Student: A tyrosine on a strand is the only aromatic residue in this site on a bacterial BFN domain-containing protein.

The target is: MDILGLSTSPSSGGAYALILNEVHGNRRLPIIIGTFEAQAIALELEHIKPPRPMTHDLLKNMVQAFGAEVHQVFINDLSEGTFFAKIIYDDNGEEREQDARPSDAIALAVRFDASIYVDSEILEEAGIVSDSEHEGDLSATPKEQKQTEEMSKLEKLESELQTAIDTENYEKAARLRDEIQKLKS

The starting minibinder is: GEEALIERFEREGERWLEENDASNEELEEFARRFLRENAGDDEDEAERLYPHFVLYLIEYRRRLRAQ

Predicted complex (target, then binder):
Amino acid sequence: MDILGLSTSPSSGGAYALILNEVHGNRRLPIIIGTFEAQAIALELEHIKPPRPMTHDLLKNMVQAFGAEVHQVFINDLSEGTFFAKIIYDDNGEEREQDARPSDAIALAVRFDASIYVDSEILEEAGIVSDSEHEGDLSATPKEQKQTEEMSKLEKLESELQTAIDTENYEKAARLRDEIQKLKS
Amino acid sequence: GEEALIERFEREGERWLEENDASNEELEEFARRFLRENAGDDEDEAERLYPHFVLYLIEYRRRLRAQ
Repeated sequence: MDILGLSTSPSSGGAYALILNEVHGNRRLPIIIGTFEAQAIALELEHIKPPRPMTHDLLKNMVQAFGAEVHQVFINDLSEGTFFAKIIYDDNGEEREQDARPSDAIALAVRFDASIYVDSEILEEAGIVSDSEHEGDLSATPKEQKQTEEMSKLEKLESELQTAIDTENYEKAARLRDEIQKLKS
Repeated sequence: GEEALIERFEREGERWLEENDASNEELEEFARRFLRENAGDDEDEAERLYPHFVLYLIEYRRRLRAQ
């Protein structure tokens, strides 16, 4: 299963949200990442070339200098709120794996145009359903979500999560996802 | 210090973008010029701030175009 999508925004805060989109479905996986890794991902996506190679450019150059190539990145585990990834690369005809943080792995994947995969169980556990249009088609303002029934707390939180996603408040989106997961235990 | 430099860049960049429709290459040149003129001899600071500055302008331009 391929997930393709990145939404990062430089902010005054510090934490950035990396959003992965399910290619053949409606799920998204938000991952909180560091500023430097977010910058590395954003620069490559925007095709901005710094005057000197930054860390992930240097890492790509070193991998290539040894004749290797990154083929895939696989987000394969979630433990105590931490996501884990593997970089899958070709080493002169042999396929190898390297453990990495998802942020670093994805920074390399975009530089190599490698595929990004997420384990289906992790996407089920930590993923967020992107419900209607991906364009801000009228968030038909549910300004005041009508209380529809007694089971509405989870539905209300999911609506707030969608609003946070639609307004690009990814830090809030990640926090709401965690709260929803507690309720669904 | 660095915070003041960042705030000044953000103000000047926003003003410039409100008056100019700039390509990515022009955003990069604006950031390079600003750093050359204002970061003094601190080349490490300039290299560290450059990605932040360019990405800031890209995001601001995106917001303007969405209006």

How do they meet?

Tutor: Mostly through the binder's third helix, which holds every position we discuss from 47 to 63. It lies against a target helix and the loop after it, while N24 and E28 on the binder's second helix touch target I48. All structures and outcomes here are computed predictions, and real binding may differ.

Student: The first trial makes P51→F, H52→P and Q67→R. Binder P51 rests on target L43 and M54, H52 grazes target Q39, and Q67 has no stable contact. Is affinity likely to rise or fall?

Tutor: It is predicted to fall sharply, with no reliable docking. A bulky ring may not fit, or the new proline may distort the helix.

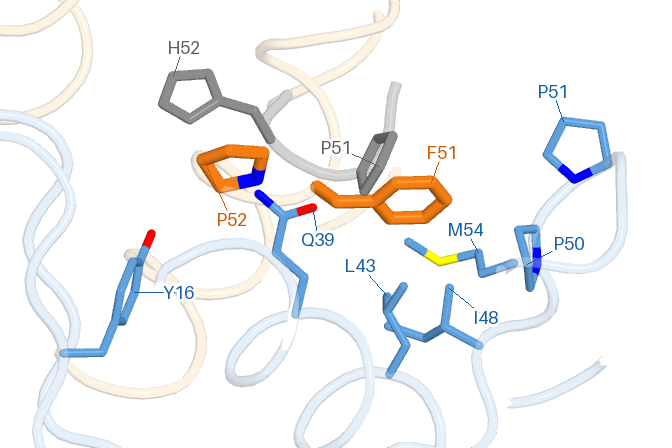
P51→F and H52→P near target Q39, L43 and M54, with old side chains gray, new ones orange and target residues blue. Only one of the repeated predictions is pictured each time, with dashes for its possible hydrogen bonds; only those that persist from model to model count as bonds in the text.

Student: Next come E47→N, Y50→W and L55→F. E47 skims target R52, Y50 lies on target P50 and P51, and L55 meets target Q39, A42 and L43. Does this bind better?

Tutor: Yes, predicted binding goes up, making this the current lead. N47 settles against target R52, W50 adds target I48 and K49, and F55 trades target L43 for A38 and that tyrosine, Y16. Binder N24 and H52 gain hydrogen bonds to target E46 and Q39, respectively. Larger rings plausibly bury more surface, though no mutation earns sole credit.

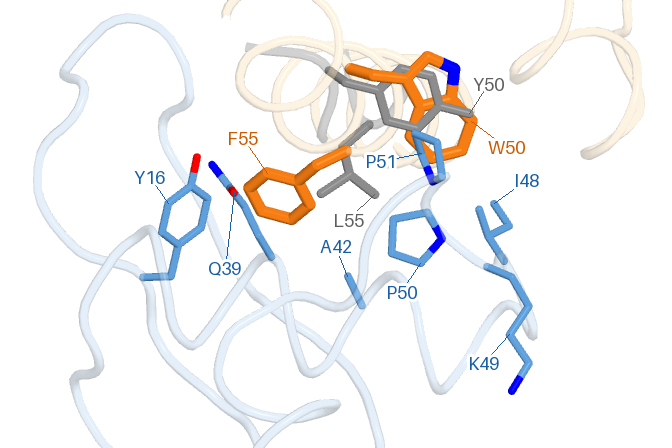
L55→F and Y50→W beside target Y16, Q39, A42 and I48 through P51.

Student: Would W50→L with Y56→L mature affinity? W50 spans target I48 through P51, and Y56 touches target P10.

Tutor: No, modelled affinity erodes. L50 keeps only target P51, and L56 loses its contact. Leucine probably covers this proline-rich loop less well than a ring.

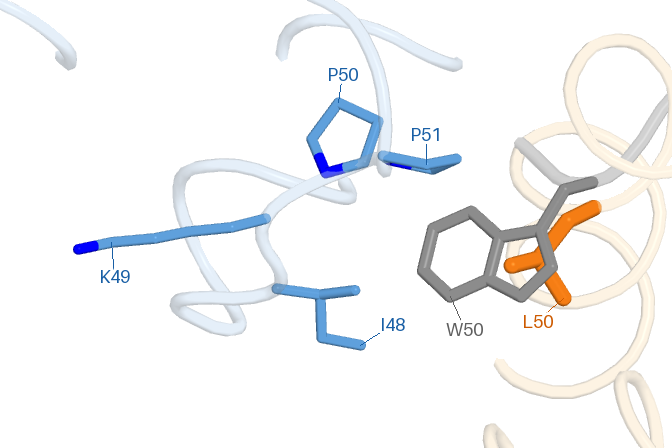
W50→L beside target I48, K49, P50 and P51.

Student: Is F55→R with R61→E and R62→E worth pursuing? F55 sits on target Y16, A38, Q39 and A42, and both arginines form salt bridges with target E46.

Tutor: No, it is expected to bind far worse, and no dependable pose emerges. Likely strains are a charge in a largely nonpolar patch and two acids facing target E46.

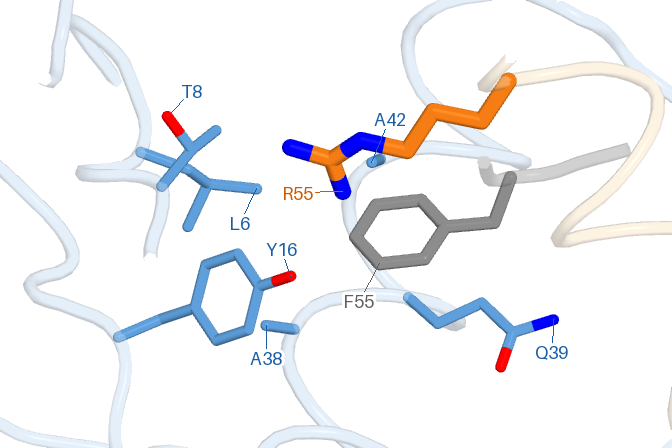
F55→R among target Y16, A38, Q39 and A42.

Student: With P51→V and F55→D, should we expect improvement? The binder's proline touches target M54, and F55 covers the patch around target Y16.

Tutor: No, expect a decline. V51 adds target Q39 and L43, but D55 retains only target Q39. Losing the ring probably outweighs anything valine adds.

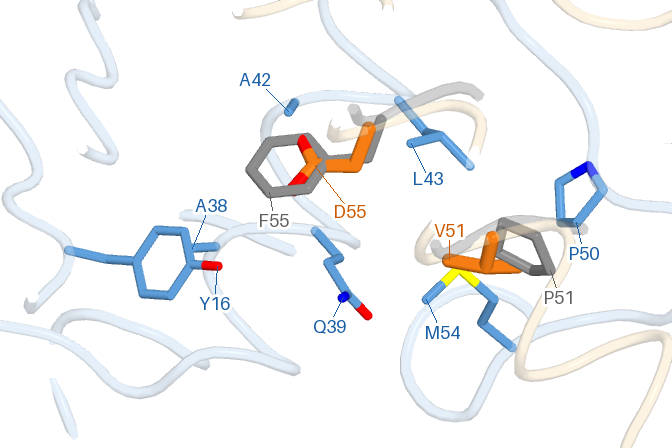
F55→D and P51→V near target Y16, Q39, L43 and M54.

Student: Consider F55→L, E59→H and R61→Q. F55 occupies that same patch, E59 touches target T8, and R61 pairs with target E46. Gain or loss?

Tutor: A predicted loss of affinity. The binder shifts, L55 gives up target Y16 and A38 for L43, H59 only brushes target T8, and the salt bridge goes. The smaller side chain at 55 may be partly responsible.

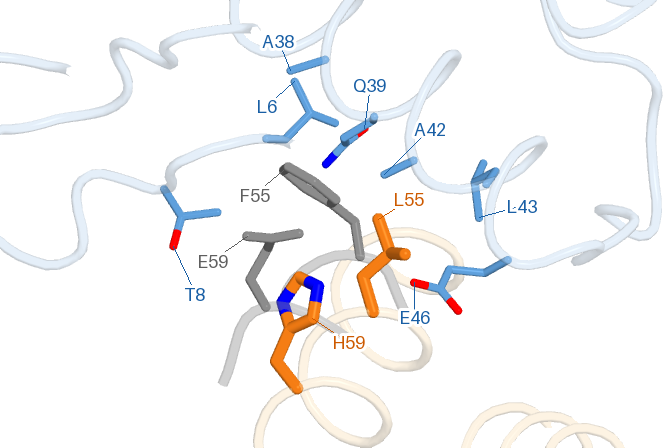
F55→L and E59→H near target T8, A38, Q39 and L43.

Student: Do N47→T, F55→Q and Y56→W help binding? The old residues touch target R52, the Y16 patch and P10, respectively.

Tutor: No, computed binding is much worse, without a convincing complex. Polar glutamine may replace the ring poorly, although the other mutations could contribute.

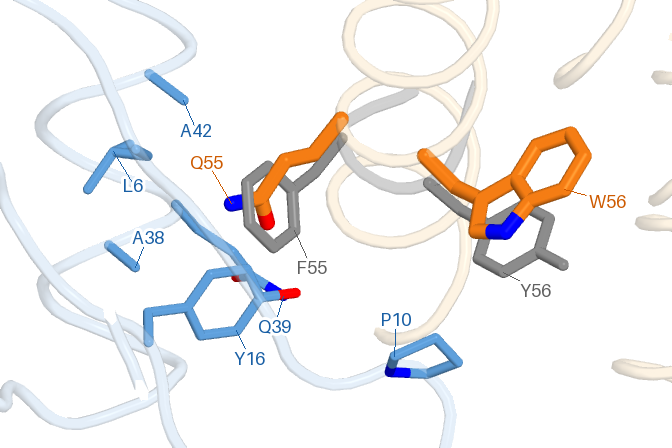
F55→Q and Y56→W near target P10, Y16, Q39 and A42.

Student: Would H52→R with I58→L count as affinity maturation? H52 hydrogen-bonds to target Q39, and I58 lies against target E46 and I48.

Tutor: Yes, predicted affinity improves, and both join the current lead. L58 keeps the same partners, binder R52 hardly reaches target Q39, and binder R61 loses its salt bridge. The contacts don't explain this gain.

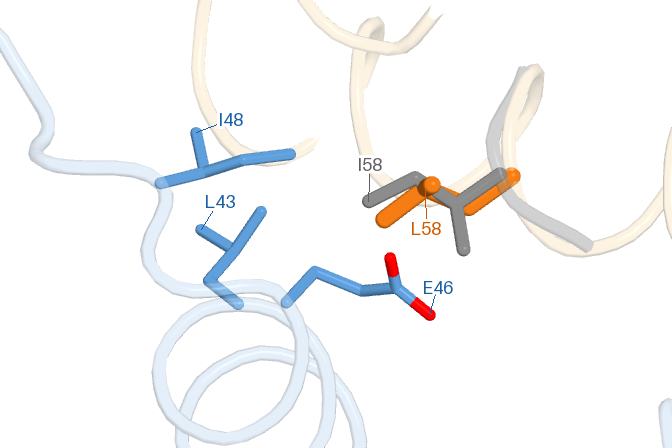
I58→L beside target L43, E46 and I48.

Student: Is W50→R with R52→N worth pursuing? W50 covers target I48 through P51, while binder R52 grazes target Q39.

Tutor: No, modelled binding drops steeply, and the binder finds no reliable placement. Arginine may suit that mostly nonpolar loop badly, especially near positively charged target K49.

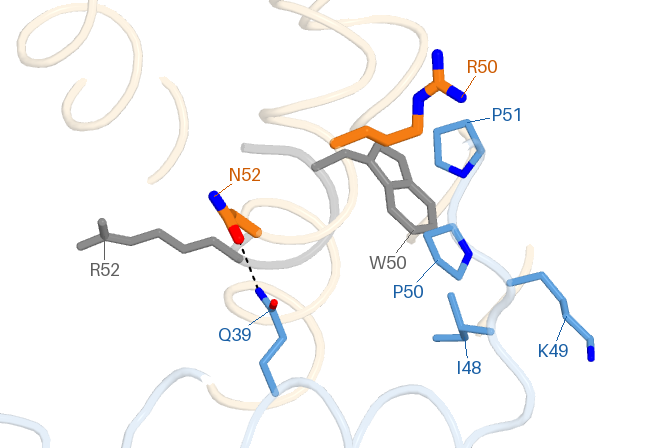
W50→R and R52→N near target Q39 and I48 through P51.

Student: Should N47→F, P51→F and L58→I improve things? N47 touches target P51 and R52, binder P51 meets target M54, and L58 meets target E46 and I48.

Tutor: No, expect a large decline, with no trustworthy pose. Both trials containing F51 end this way, which suggests crowding there, though neither isolates it.

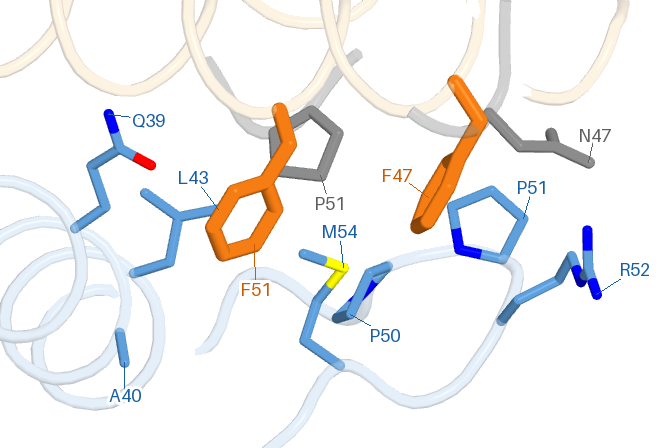
P51→F and N47→F near target L43, P51, R52 and M54.

Student: How about E12→Q, E59→M and R62→Q? E12, on the binder's first helix, has no lasting contact. In the current lead, E59 hydrogen-bonds to target T8, and R62 to that residue's backbone. Is affinity gained or lost?

Tutor: A gain is predicted, and all three carry forward. M59 lies against target L6 and Y16, Q62 hydrogen-bonds to the backbone of target L6, and Q12 stays uninvolved. Methionine plausibly extends the nonpolar contact beside binder F55, but its share can't be separated.

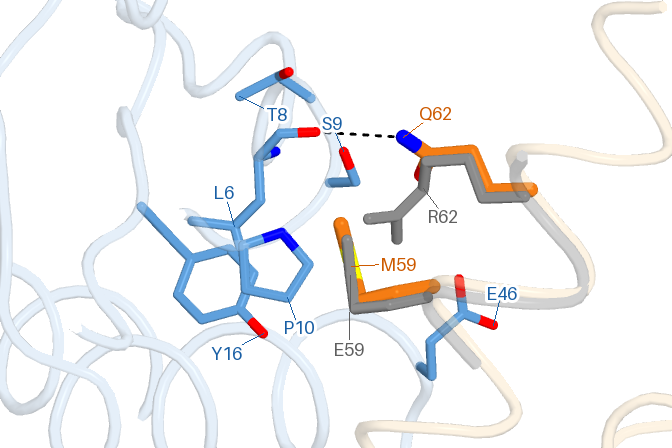
E59→M and R62→Q near target L6, T8 and Y16.

Student: Do E28→D, F55→Y and R63→Y make it bind better? E28 touches target I48, F55 fills the target's Y16 patch, and R63 skims target S9 and P10.

Tutor: No, predicted binding is far worse. Y55 keeps the same partners, but the binder shifts, and neither D28 nor Y63 holds a contact. The added hydroxyl may be awkward to bury, or shortening residue 28 may matter.

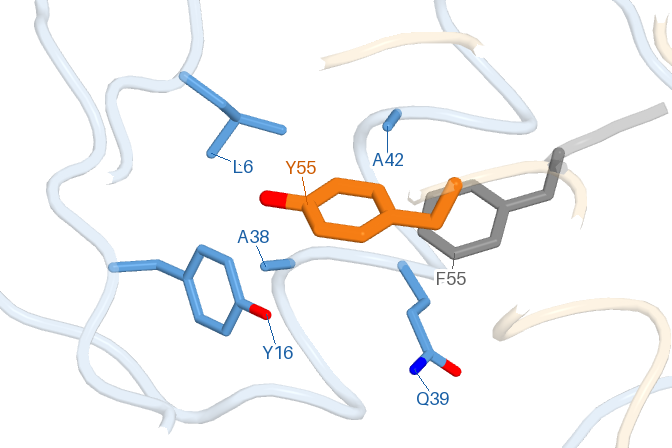
F55→Y among target Y16, A38, Q39 and A42.

Student: Would W50→Y, R52→F and Q62→R mature affinity? W50 spans target I48 through P51, binder R52 brushes target Q39, and Q62 bonds to the backbone of target L6.

Tutor: No, computed affinity erodes. Y50 keeps just target P50 and P51, F52 rests on target Q39, and R62 swaps the hydrogen bond for contact with target G5 and T8. That lost bond is one possible cause.

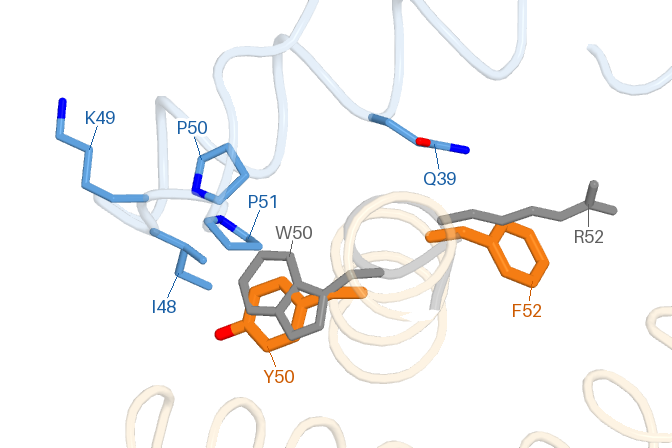
W50→Y and R52→F near target Q39 and I48 through P51.

Student: Is W50→F with R52→Q and Y56→F worth pursuing? Binder W50 and R52 sit as before, and Y56 now has no stable partner.

Tutor: Not for binding, which is predicted to stay about the same, so the current lead stands. F50 touches only target P50 and P51, Q52 grazes target Q39, and F56 stays clear. Tryptophan's extra reach therefore seems dispensable here.

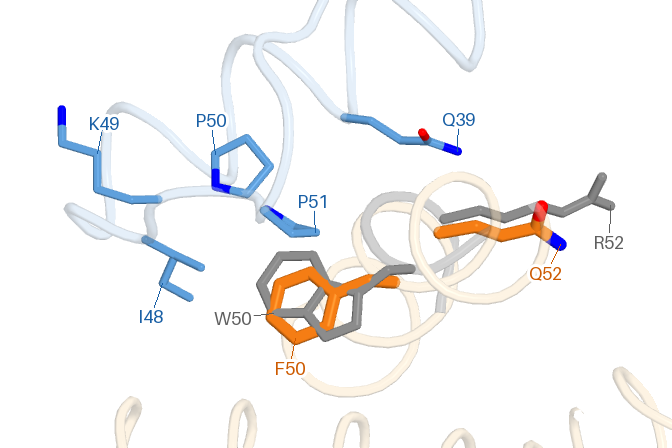
W50→F and R52→Q near target Q39 and I48 through P51.

Student: With P51→L and R52→Q, should we expect improvement? Those binder residues rest on target M54 and skim target Q39, respectively.

Tutor: No, expect a decline. L51 adds target P50, but binder N47 loses target R52, and W50 loses target K49. Since Q52 also appears in the neutral trial, leucine is the likelier cause, perhaps by displacing its neighbours.

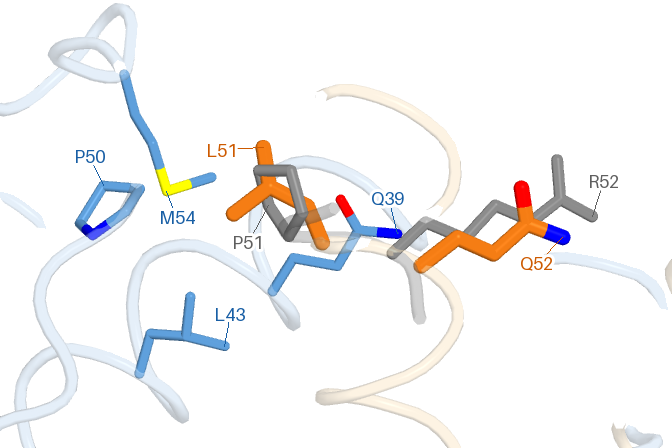
P51→L and R52→Q near target Q39, L43, P50 and M54.

Student: Which design comes out best overall?

Tutor: The one carrying E12→Q, E47→N, Y50→W, H52→R, L55→F, I58→L, E59→M and R62→Q. It is predicted to bind far better than the start, with a confidently modelled interface.

Its sequence is: GEEALIERFERQGERWLEENDASNEELEEFARRFLRENAGDDEDEANRLWPRFVFYLLMYRQRLRAQ

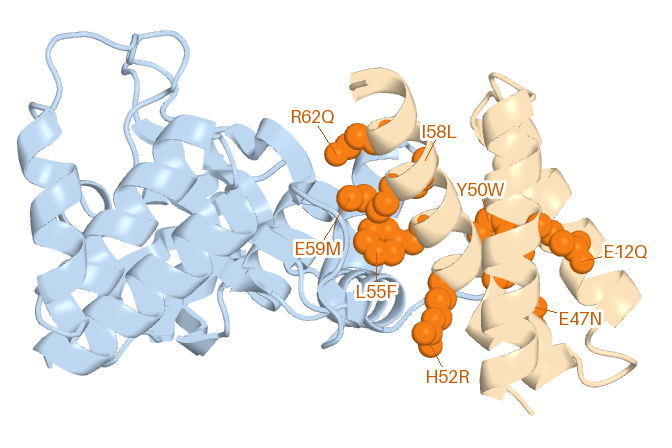
The final complex, with the target pale blue, the binder pale orange and side chains that differ from the start as orange spheres.

Student: So what does this target want from a binder?

Tutor: The predictions favor a largely nonpolar helix face. That means phenylalanine at 55 against target Y16, A38, Q39 and A42, tryptophan or perhaps phenylalanine at 50 over target P50 and P51, and a compact proline at 51 against target M54. They also favor leucine at 58 by target E46 and I48, and methionine at 59 by target L6 and Y16, though both arrive alongside other mutations. Around that face, binder N24 and Q62 supply hydrogen bonds, and N47 meets target R52. Salt bridges to target E46 appear unnecessary.

The variants they disfavor include those with charged, polar or smaller residues at 55, tyrosine among them, leucine or arginine at 50, and bulkier replacements for the binder's proline at 51.